Biochemist: The nanobody covers a patch of bacterial single-stranded DNA-binding protein made of a helical stretch, neighbouring strands and a loop.

The target sequence is: MNINQLVVAGRLTKDAENSQTQKGTSMSKFRLAVNDRRNDDTLFLNVLCFGKMAEALGPHLNKGLLVGVQGKLKIDDYEDKEGVKRTSVCVMADDISLGPKNGDGASKSKSSESSDESVPF

The starting nanobody is: QVQLVESGGGLVRPGGSLRLSCAASGSGSEFVYMGWYRQAPGKQRELVARIFYDGVTDYADSVKGRFTISRDNAKNAVYLQMNSLKPEDTAVYYCNAISRYSVRNEYWGQGTQVTVSS

The two are predicted to dock like this:
């Protein structure tokens, strides 16, 4: 059984880094902040996409944009140029969804206002 | 299912103008971009112009200053105003869009013929 799938949604921490591979394939690299509402924690994930997806989206993947990413988890162990062992963790994007534009009259304008302590069920 | 329908093609003399229209219909008709590609006989399909969800436009060098892409969000439509047409603009023009909700989903119209005849 070969299953490697990850689905996350989060906001870009800065503008995507856009480049091309040596063969001219478009590449876009960005980092997502994925919030855990229950723990008030943030997970930071690097995302890499290629080809038409990178070409279509890359120039528009700007800081603060909400995206959904479906892809594969990739973990690589390597040594840096100083010989130090490192672990690289990224999501190899298979598909990307764009979230709503900021300021579109969403309900988030009230989220910073009060200490609403009730537990929803 | 999303459908893209083009109109506005035809025959025009060099230096003339045409306006292409493309309307999107069907559920999930929100896009990263909508735009136009063209394919002349014996050539590969090439980008002409596209307009992104944030209003940014992208043009092929060969049409800059002559073609203008615009969008009507209420009608979910995109328009290509083509001015100062040249014989080398002769091609089948295809409307193209990529889904906002699944960027892997790419849609194409059936194409409309533009012929610039000297």
């Amino acid at each position: 059984m070969n299953i490697n799938q990850l689905v996350v949604a989060g906001r870009l921490t800065k503008d995507a880094e856009n480049s091309q591979t040596q063969k001219g394939t478009s590449m876009s690299k960005f980092r997502l902040a994925v919030n855990d509402r229950r723990n008030d924690d943030t997970l930071f994930l690097n995302v890499l996409c290629f080809g038409k997806m990178a070409e279509a989206l890359g120039p528009h993947l700007n800081k603060g944009l909400l995206v959904g990413v479906q892809g594969k988890l990739k973990i690589d162990d390597y040594e840096d140029k100083e010989g130090v062992k490192r672990t690289s963790v990224c999501v190899m994007a298979d598909d990307i969804s764009l979230g709503p534009k900021n300021g579109d009259g969403a309900s988030k304008s009230k989220s910073s206002e009060s200490s609403d302590e009730s537990v929803p069920f | 299912q999303v459908q893209l329908v083009e109109s506005g093609g035809g025959l025009v003399r060099p230096g003339g103008s045409l306006r292409l229209s493309c309307a999107a219909s069907g559920s999930g008709s929100e896009f990263v971009y909508m735009g136009w590609y063209r394919q002349a006989p014996g050539k590969q399909r090439e980008l002409v112009a596209r307009i992104f969800y944030d209003g940014v436009t992208d043009y092929a060098d060969s049409v800059k200053g002559r073609f203008t892409i615009s969008r009507d969000n209420a009608k979910n439509a995109v328009y290509l105003q083509m001015n100062s047409l040249k014989p080398e603009d002769t091609a089948v023009y295809y409307c193209n869009a990529i889904s906002r909700y699944s960027v892997r989903n790419e849609y194409w119209g059936q194409g409309t013929q533009v012929t610039v005849s000297s």

What meets that surface?

Structural biologist: Numbering sequentially along each chain, CDR1 and CDR2 reach target residues from Glu55 to His60, and also Leu98, while CDR3 runs along the strand from Asp94 to Leu98. Every structure and binding outcome here comes from prediction, and nothing is measured. Each variant is compared with the baseline, the best design so far.

Biochemist: What does Val103Asn do in CDR3?

Structural biologist: Val103 nestles against the target's Met53, Leu57 and Ile96, and hydrogen-bonds through its backbone to Asp95 and Ile96. The variant is predicted to bind more weakly, and the start remains the baseline. Its position on the target is uncertain, but a polar amide probably suits that hydrophobic patch poorly.

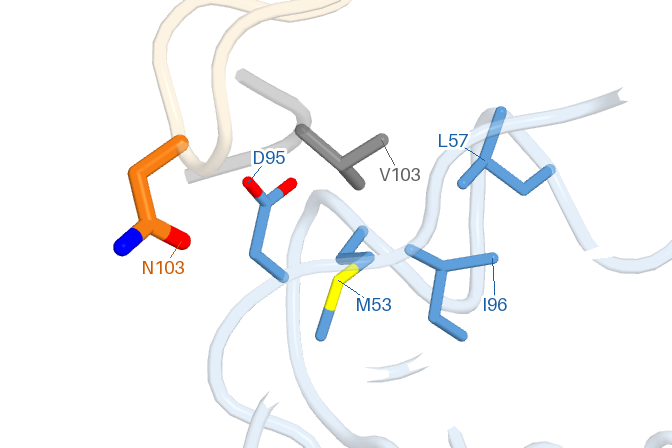
Val103Asn near target Met53, Leu57, Asp95 and Ile96, with the old side chain gray, the new one orange and target residues blue. These views use one predicted model apiece and draw its polar contacts as dashes; a bond that most other predictions lack is treated as absent in the text.

Biochemist: What about Tyr33Leu/Asp54Arg?

Structural biologist: Tyr33 in CDR1 rests on the target's Ala56, and Asp54 in CDR2 only grazes His60 and Lys101. Predicted affinity increases, making this the baseline. Leu33 keeps the Ala56 contact, while Arg54 lies against Lys101 and hydrogen-bonds to the target's Pro100 backbone. The binder's Phe52 also gains Leu98, and its Tyr53 bonds to the Gly99 backbone. Arginine's reach may help, but this pair cannot separate the two contributions.

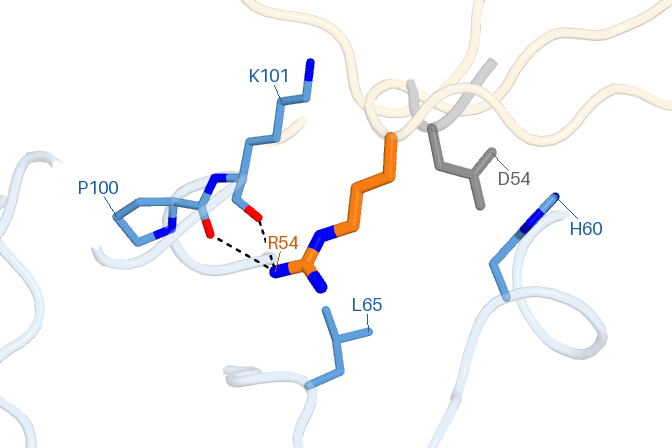
Asp54Arg with target His60, Leu65, Pro100 and Lys101.

Biochemist: How does Arg100Leu fare?

Structural biologist: The binder's Arg100, in CDR3, lies against target Leu98 and hydrogen-bonds to the backbone of Leu98 and Gly99. Computed binding goes down sharply, so arginine stays. No reliable complex emerges. Leucine could still offer hydrophobic contact, but its side chain cannot donate hydrogen bonds, which may be what this stretch of backbone needs.

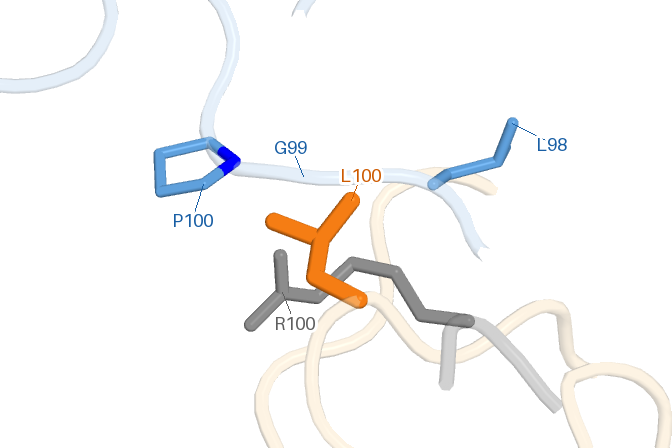
Arg100Leu beside target Leu98, Gly99 and Pro100.

Biochemist: And Val32Leu, in CDR1?

Structural biologist: Val32 touches the target's Leu57 and Leu98. With leucine the nanobody is predicted to bind more weakly, and the mutation is dropped. The model cannot place this variant with confidence. Both residues are hydrophobic, so I suspect the longer, differently branched side chain fits less well.

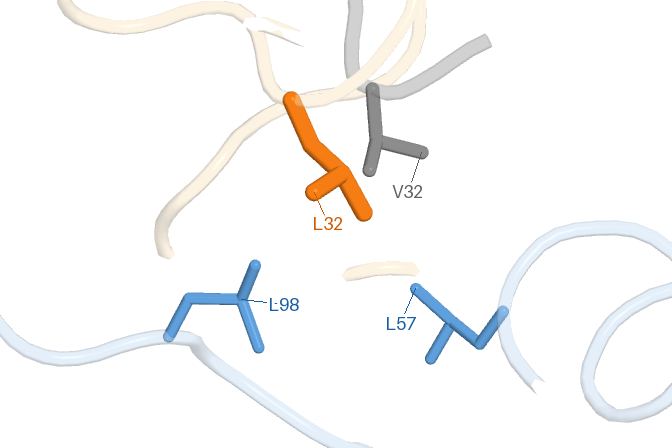
Val32Leu with target Leu57 and Leu98.

Biochemist: What happens with Ser102Glu?

Structural biologist: Ser102 in CDR3 hydrogen-bonds to the target's Asp95. The mutation is predicted to be severely damaging and is left behind. There is no dependable structure to inspect, but glutamate replaces a small hydrogen-bond donor with a longer acid, which Asp95 would probably repel.

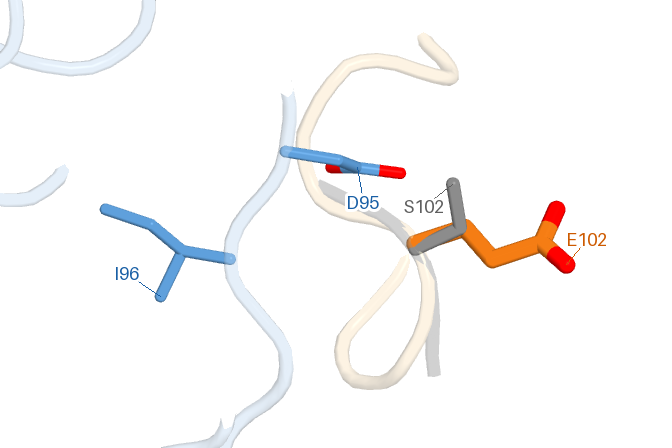
Ser102Glu near target Asp95 and Ile96.

Biochemist: Take Tyr101Lys/Ser102Asn, then.

Structural biologist: In the baseline, Tyr101 just brushes the target's Ile96 and Ser97, next to Ser102 and its bond to Asp95. Predicted affinity decreases greatly, and neither mutation is kept. The binding geometry is unresolved. Losing the ring, adding a charge or enlarging the serine could each be responsible.

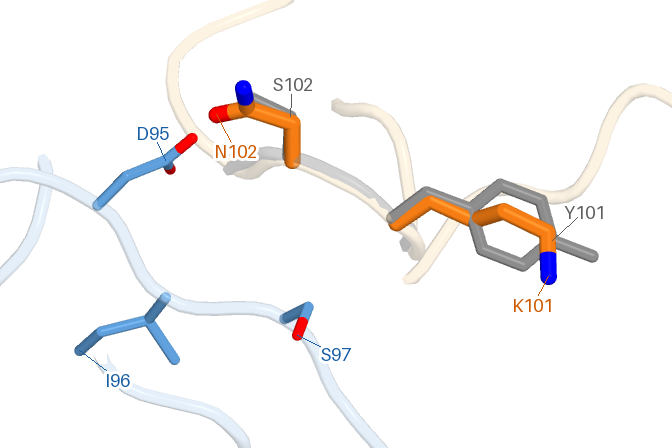
Tyr101Lys/Ser102Asn laid onto the earlier design's pose, with target Asp95, Ile96 and Ser97.

Biochemist: What about Tyr101Phe?

Structural biologist: This removes the hydroxyl from that same ring at the fringe of target Ile96 and Ser97. The variant is predicted to bind more tightly and becomes the baseline. Phe101 makes equally faint contact, so its own interactions don't explain the gain. Elsewhere, the binder's Tyr53 settles against target Gly99 and Pro100, and its Arg100 against Gly99, while Val32 loses Leu57. A subtle reseating of the loops is possible.

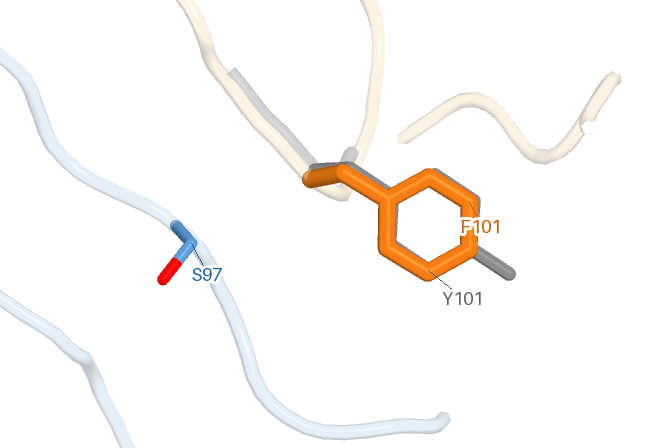
Tyr101Phe beside target Ser97.

Biochemist: What does Arg50Gln do in CDR2?

Structural biologist: Arg50 forms a salt bridge with Glu55 in the target's helical stretch. Computed binding goes down steeply, and the baseline stands. The prediction settles on no trustworthy arrangement. Glutamine is shorter and neutral, so the lost charge pairing is the likely cause.

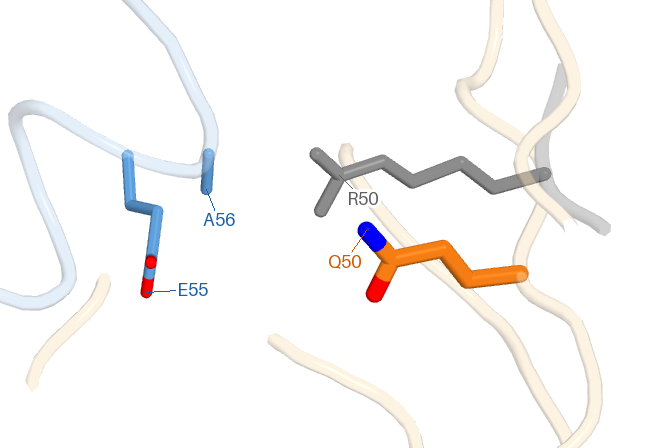
Arg50Gln with target Glu55 and Ala56.

Biochemist: And Ser102Tyr?

Structural biologist: Here a phenol replaces the serine that bonds to target Asp95. The nanobody is predicted to bind far more weakly, so serine is retained. No convincing complex forms in the model. Tyrosine has a hydroxyl too, but carries it on a bulky ring, which suggests that size and placement matter here as well as charge.

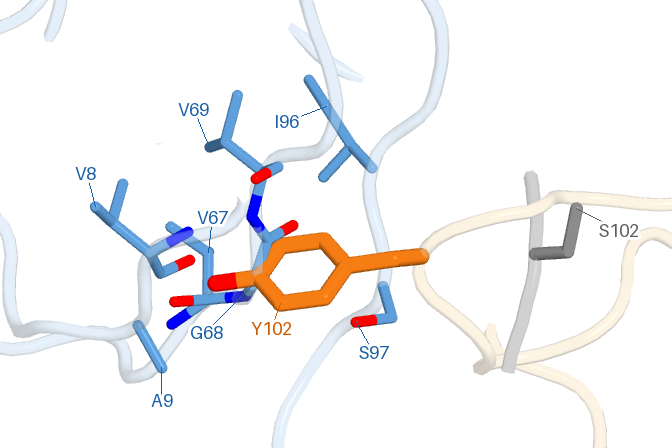
Ser102Tyr laid onto the earlier design's pose, with target Val8, Ala9, Val67, Gly68, Val69, Ile96 and Ser97.

Biochemist: How about Tyr53Gly in CDR2?

Structural biologist: Tyr53 spreads across the target's Leu98, Gly99, Pro100 and Lys101, and hydrogen-bonds to the Gly99 backbone. Predicted affinity decreases markedly, and the variant is discarded. Its placement is unclear, but glycine removes the whole side chain, presumably giving up that broad contact and loosening CDR2.

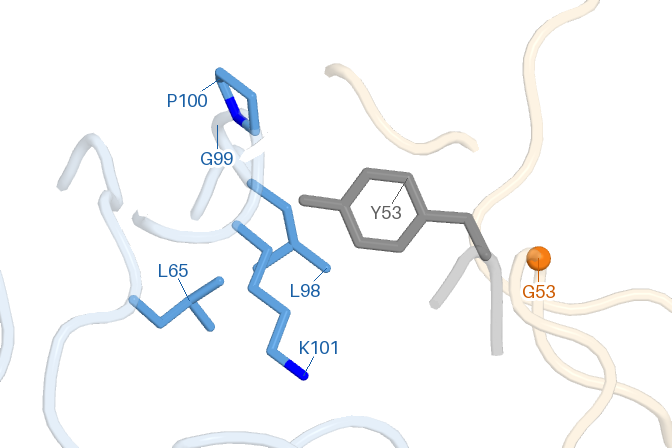
Tyr53Gly with target Leu65, Leu98, Gly99, Pro100 and Lys101.

Biochemist: And Tyr53Trp?

Structural biologist: That puts a larger ring where tyrosine covers target Leu98 through Lys101. Computed binding goes down, though less than with glycine, and tyrosine stays. Trp53 covers the same residues but lacks the hydrogen bond to Gly99. The binder's Val32 regains Leu57, while its Arg100 loses target Pro100. An aromatic surface seems to do part of the job, with tyrosine's shape and hydrogen bond adding the rest.

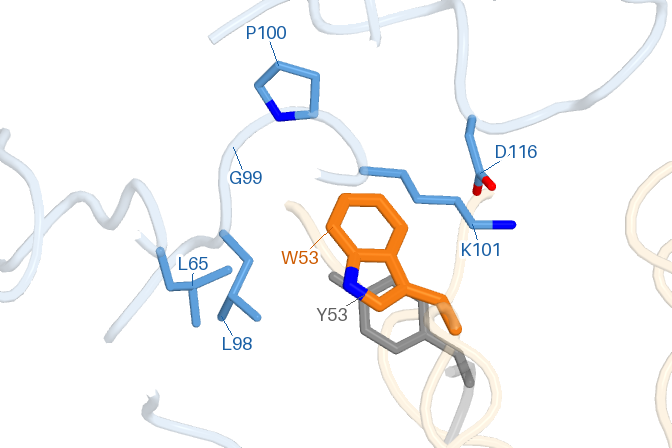
Tyr53Trp with target Leu65, Leu98, Gly99, Pro100, Lys101 and Asp116.

Biochemist: What comes of Tyr53Asp/Ser102Gly?

Structural biologist: These replace the ring on the target's loop and the serine bonded to its Asp95. The pair is predicted to be highly damaging and is not carried forward. The model gives no firm docking. Aspartate lacks the ring and glycine lacks the hydroxyl, so either loss, or both, could account for it.

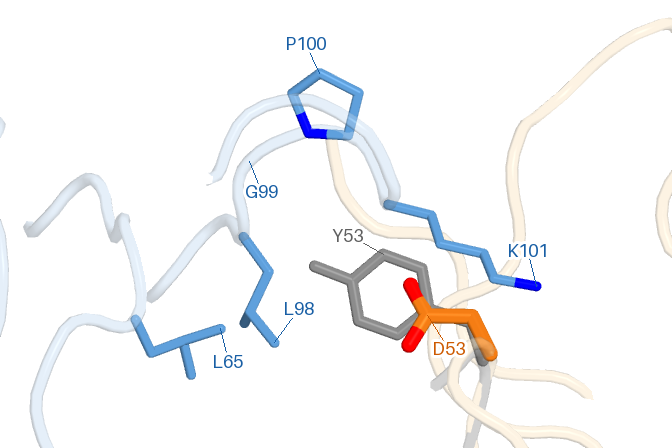
Tyr53Asp laid onto the earlier design's pose, with target Leu65, Leu98, Gly99, Pro100 and Lys101.

Biochemist: What about Val56Ser in CDR2?

Structural biologist: Val56 leans on the target's His60. Computed binding goes up, and this variant takes over as the baseline. Ser56 hydrogen-bonds to His60, while the binder's Leu33 picks up target Leu57 and its Arg50 picks up Ala56. Histidine can donate or accept a hydrogen bond, so a small hydroxyl plausibly complements it better than valine's methyl groups do.

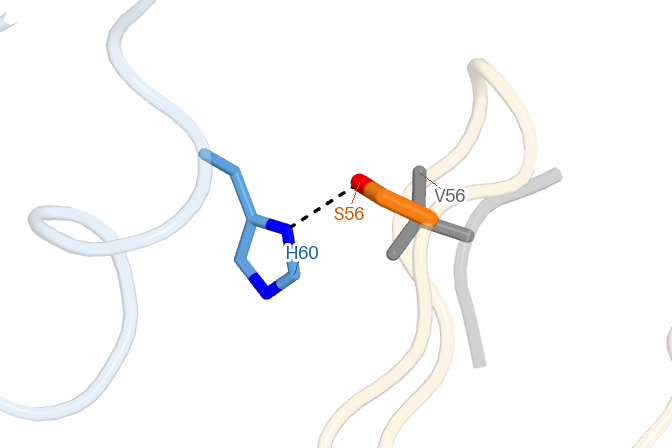
Val56Ser beside target His60.

Biochemist: How does Arg54Ser/Val103Asn fare?

Structural biologist: Arg54 now touches the target's Leu65 and Lys101 and bonds to its Pro100 backbone, while Val103 sits against Met53, Leu57 and Ile96. The variant is predicted to bind much more weakly, leaving the baseline unchanged. It cannot be positioned reliably. Val103Asn alone already lowers predicted affinity in the starting design, and losing arginine's reach may add to that, but the differing backgrounds leave its share uncertain.

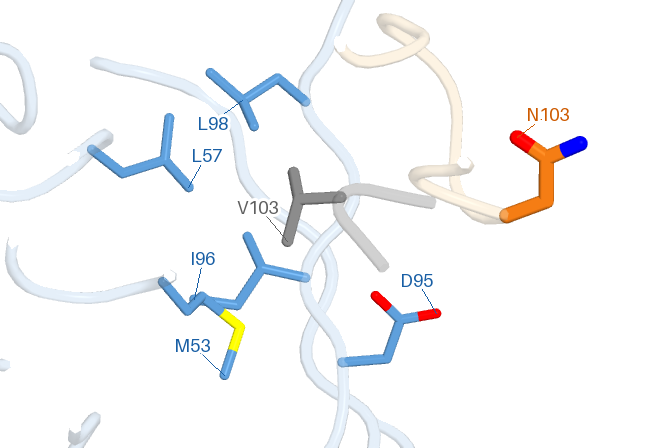
Val103Asn laid onto the earlier design's pose, with target Met53, Leu57, Asp95, Ile96 and Leu98.

Biochemist: What does Phe52Tyr do?

Structural biologist: Phe52 in CDR2 contacts the target's His60 and Leu98. Predicted affinity decreases substantially, so phenylalanine remains. The nanobody shifts, with Tyr52 bonding to the Glu55 backbone and touching Ala56, Pro59 and His60 but no longer Leu98. The binder's Val32 and Arg54 gain His60, yet Leu33 loses Leu57, Arg50 loses Ala56 and Tyr53 loses Leu98. Accommodating the hydroxyl seems to pull the binder off the target's leucines.

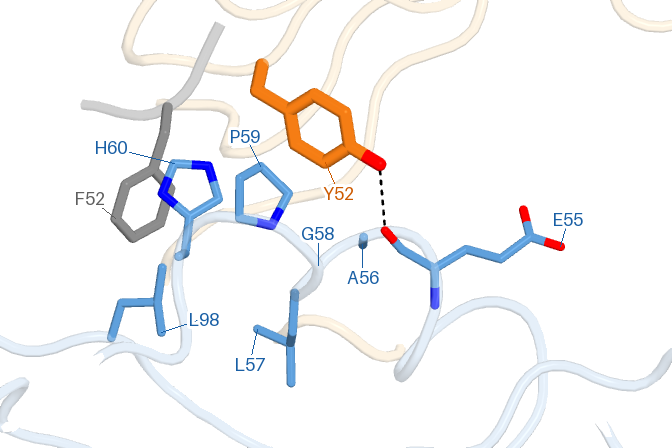
Phe52Tyr with target Glu55, Ala56, Leu57, Gly58, Pro59, His60 and Leu98.

Biochemist: And Leu33Tyr, which restores the starting residue?

Structural biologist: Leu33 rests on the target's Ala56 and Leu57. The reversal is predicted to be strongly damaging, and leucine is kept. Tyr33 touches Ala56 and His60 and hydrogen-bonds to both, through the backbone for Ala56, while the binder's Arg104 gains a salt bridge to Asp95. The Leu57 contact disappears, however, so a compact hydrophobic fit appears to outweigh those polar gains. This supports a role for Leu33 in the earlier double mutation without settling what Arg54 adds.

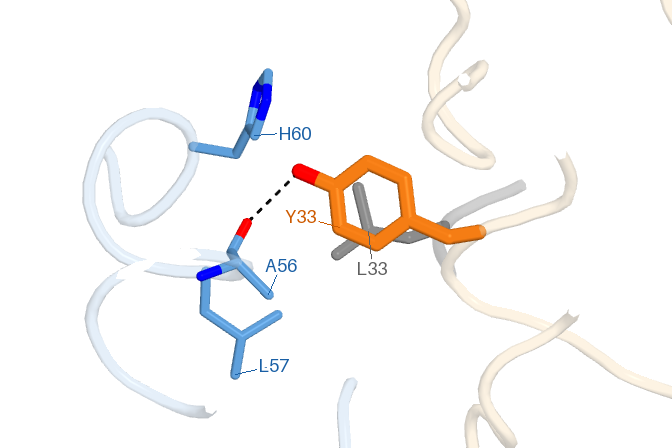
Leu33Tyr with target Ala56, Leu57 and His60.

Biochemist: Which design comes out best overall?

Structural biologist: The one carrying Tyr33Leu/Asp54Arg/Val56Ser/Tyr101Phe. It is predicted to bind far more tightly than the start, although confidence in its modelled interface is only moderate.

Its sequence is: QVQLVESGGGLVRPGGSLRLSCAASGSGSEFVLMGWYRQAPGKQRELVARIFYRGSTDYADSVKGRFTISRDNAKNAVYLQMNSLKPEDTAVYYCNAISRFSVRNEYWGQGTQVTVSS

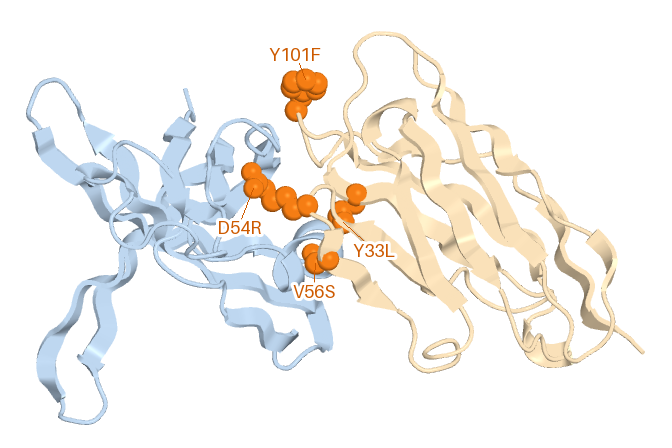
The whole final complex, with the target pale blue, the binder pale orange and side chains that differ from the start as orange spheres.

Biochemist: So what does this target want from a binder?

Structural biologist: The predictions favor well-fitted hydrophobic side chains over the target's Met53, Ala56, Leu57, Ile96 and Leu98, supplied by the binder's Val32, Leu33, Phe52 and Val103. Around that core, they favor a positive Arg50 opposite Glu55 and small hydroxyls, Ser56 for His60 and Ser102 for Asp95. The target's backbone from Leu98 to Pro100 takes hydrogen bonds from the binder's Tyr53, Arg100 and Arg54, though Arg54 is never tested alone. Phenylalanine is preferred to tyrosine at binder position 101, for unclear reasons.

They argue against extra bulk at binder positions 32, 33, 53 and 102, a polar amide at 103, an acid facing Asp95, a hydroxyl on Phe52, and giving up Arg50, Arg100 or the ring of Tyr53. In these models, new hydrogen bonds do not make up for lost contact with the target's Leu57 or Leu98.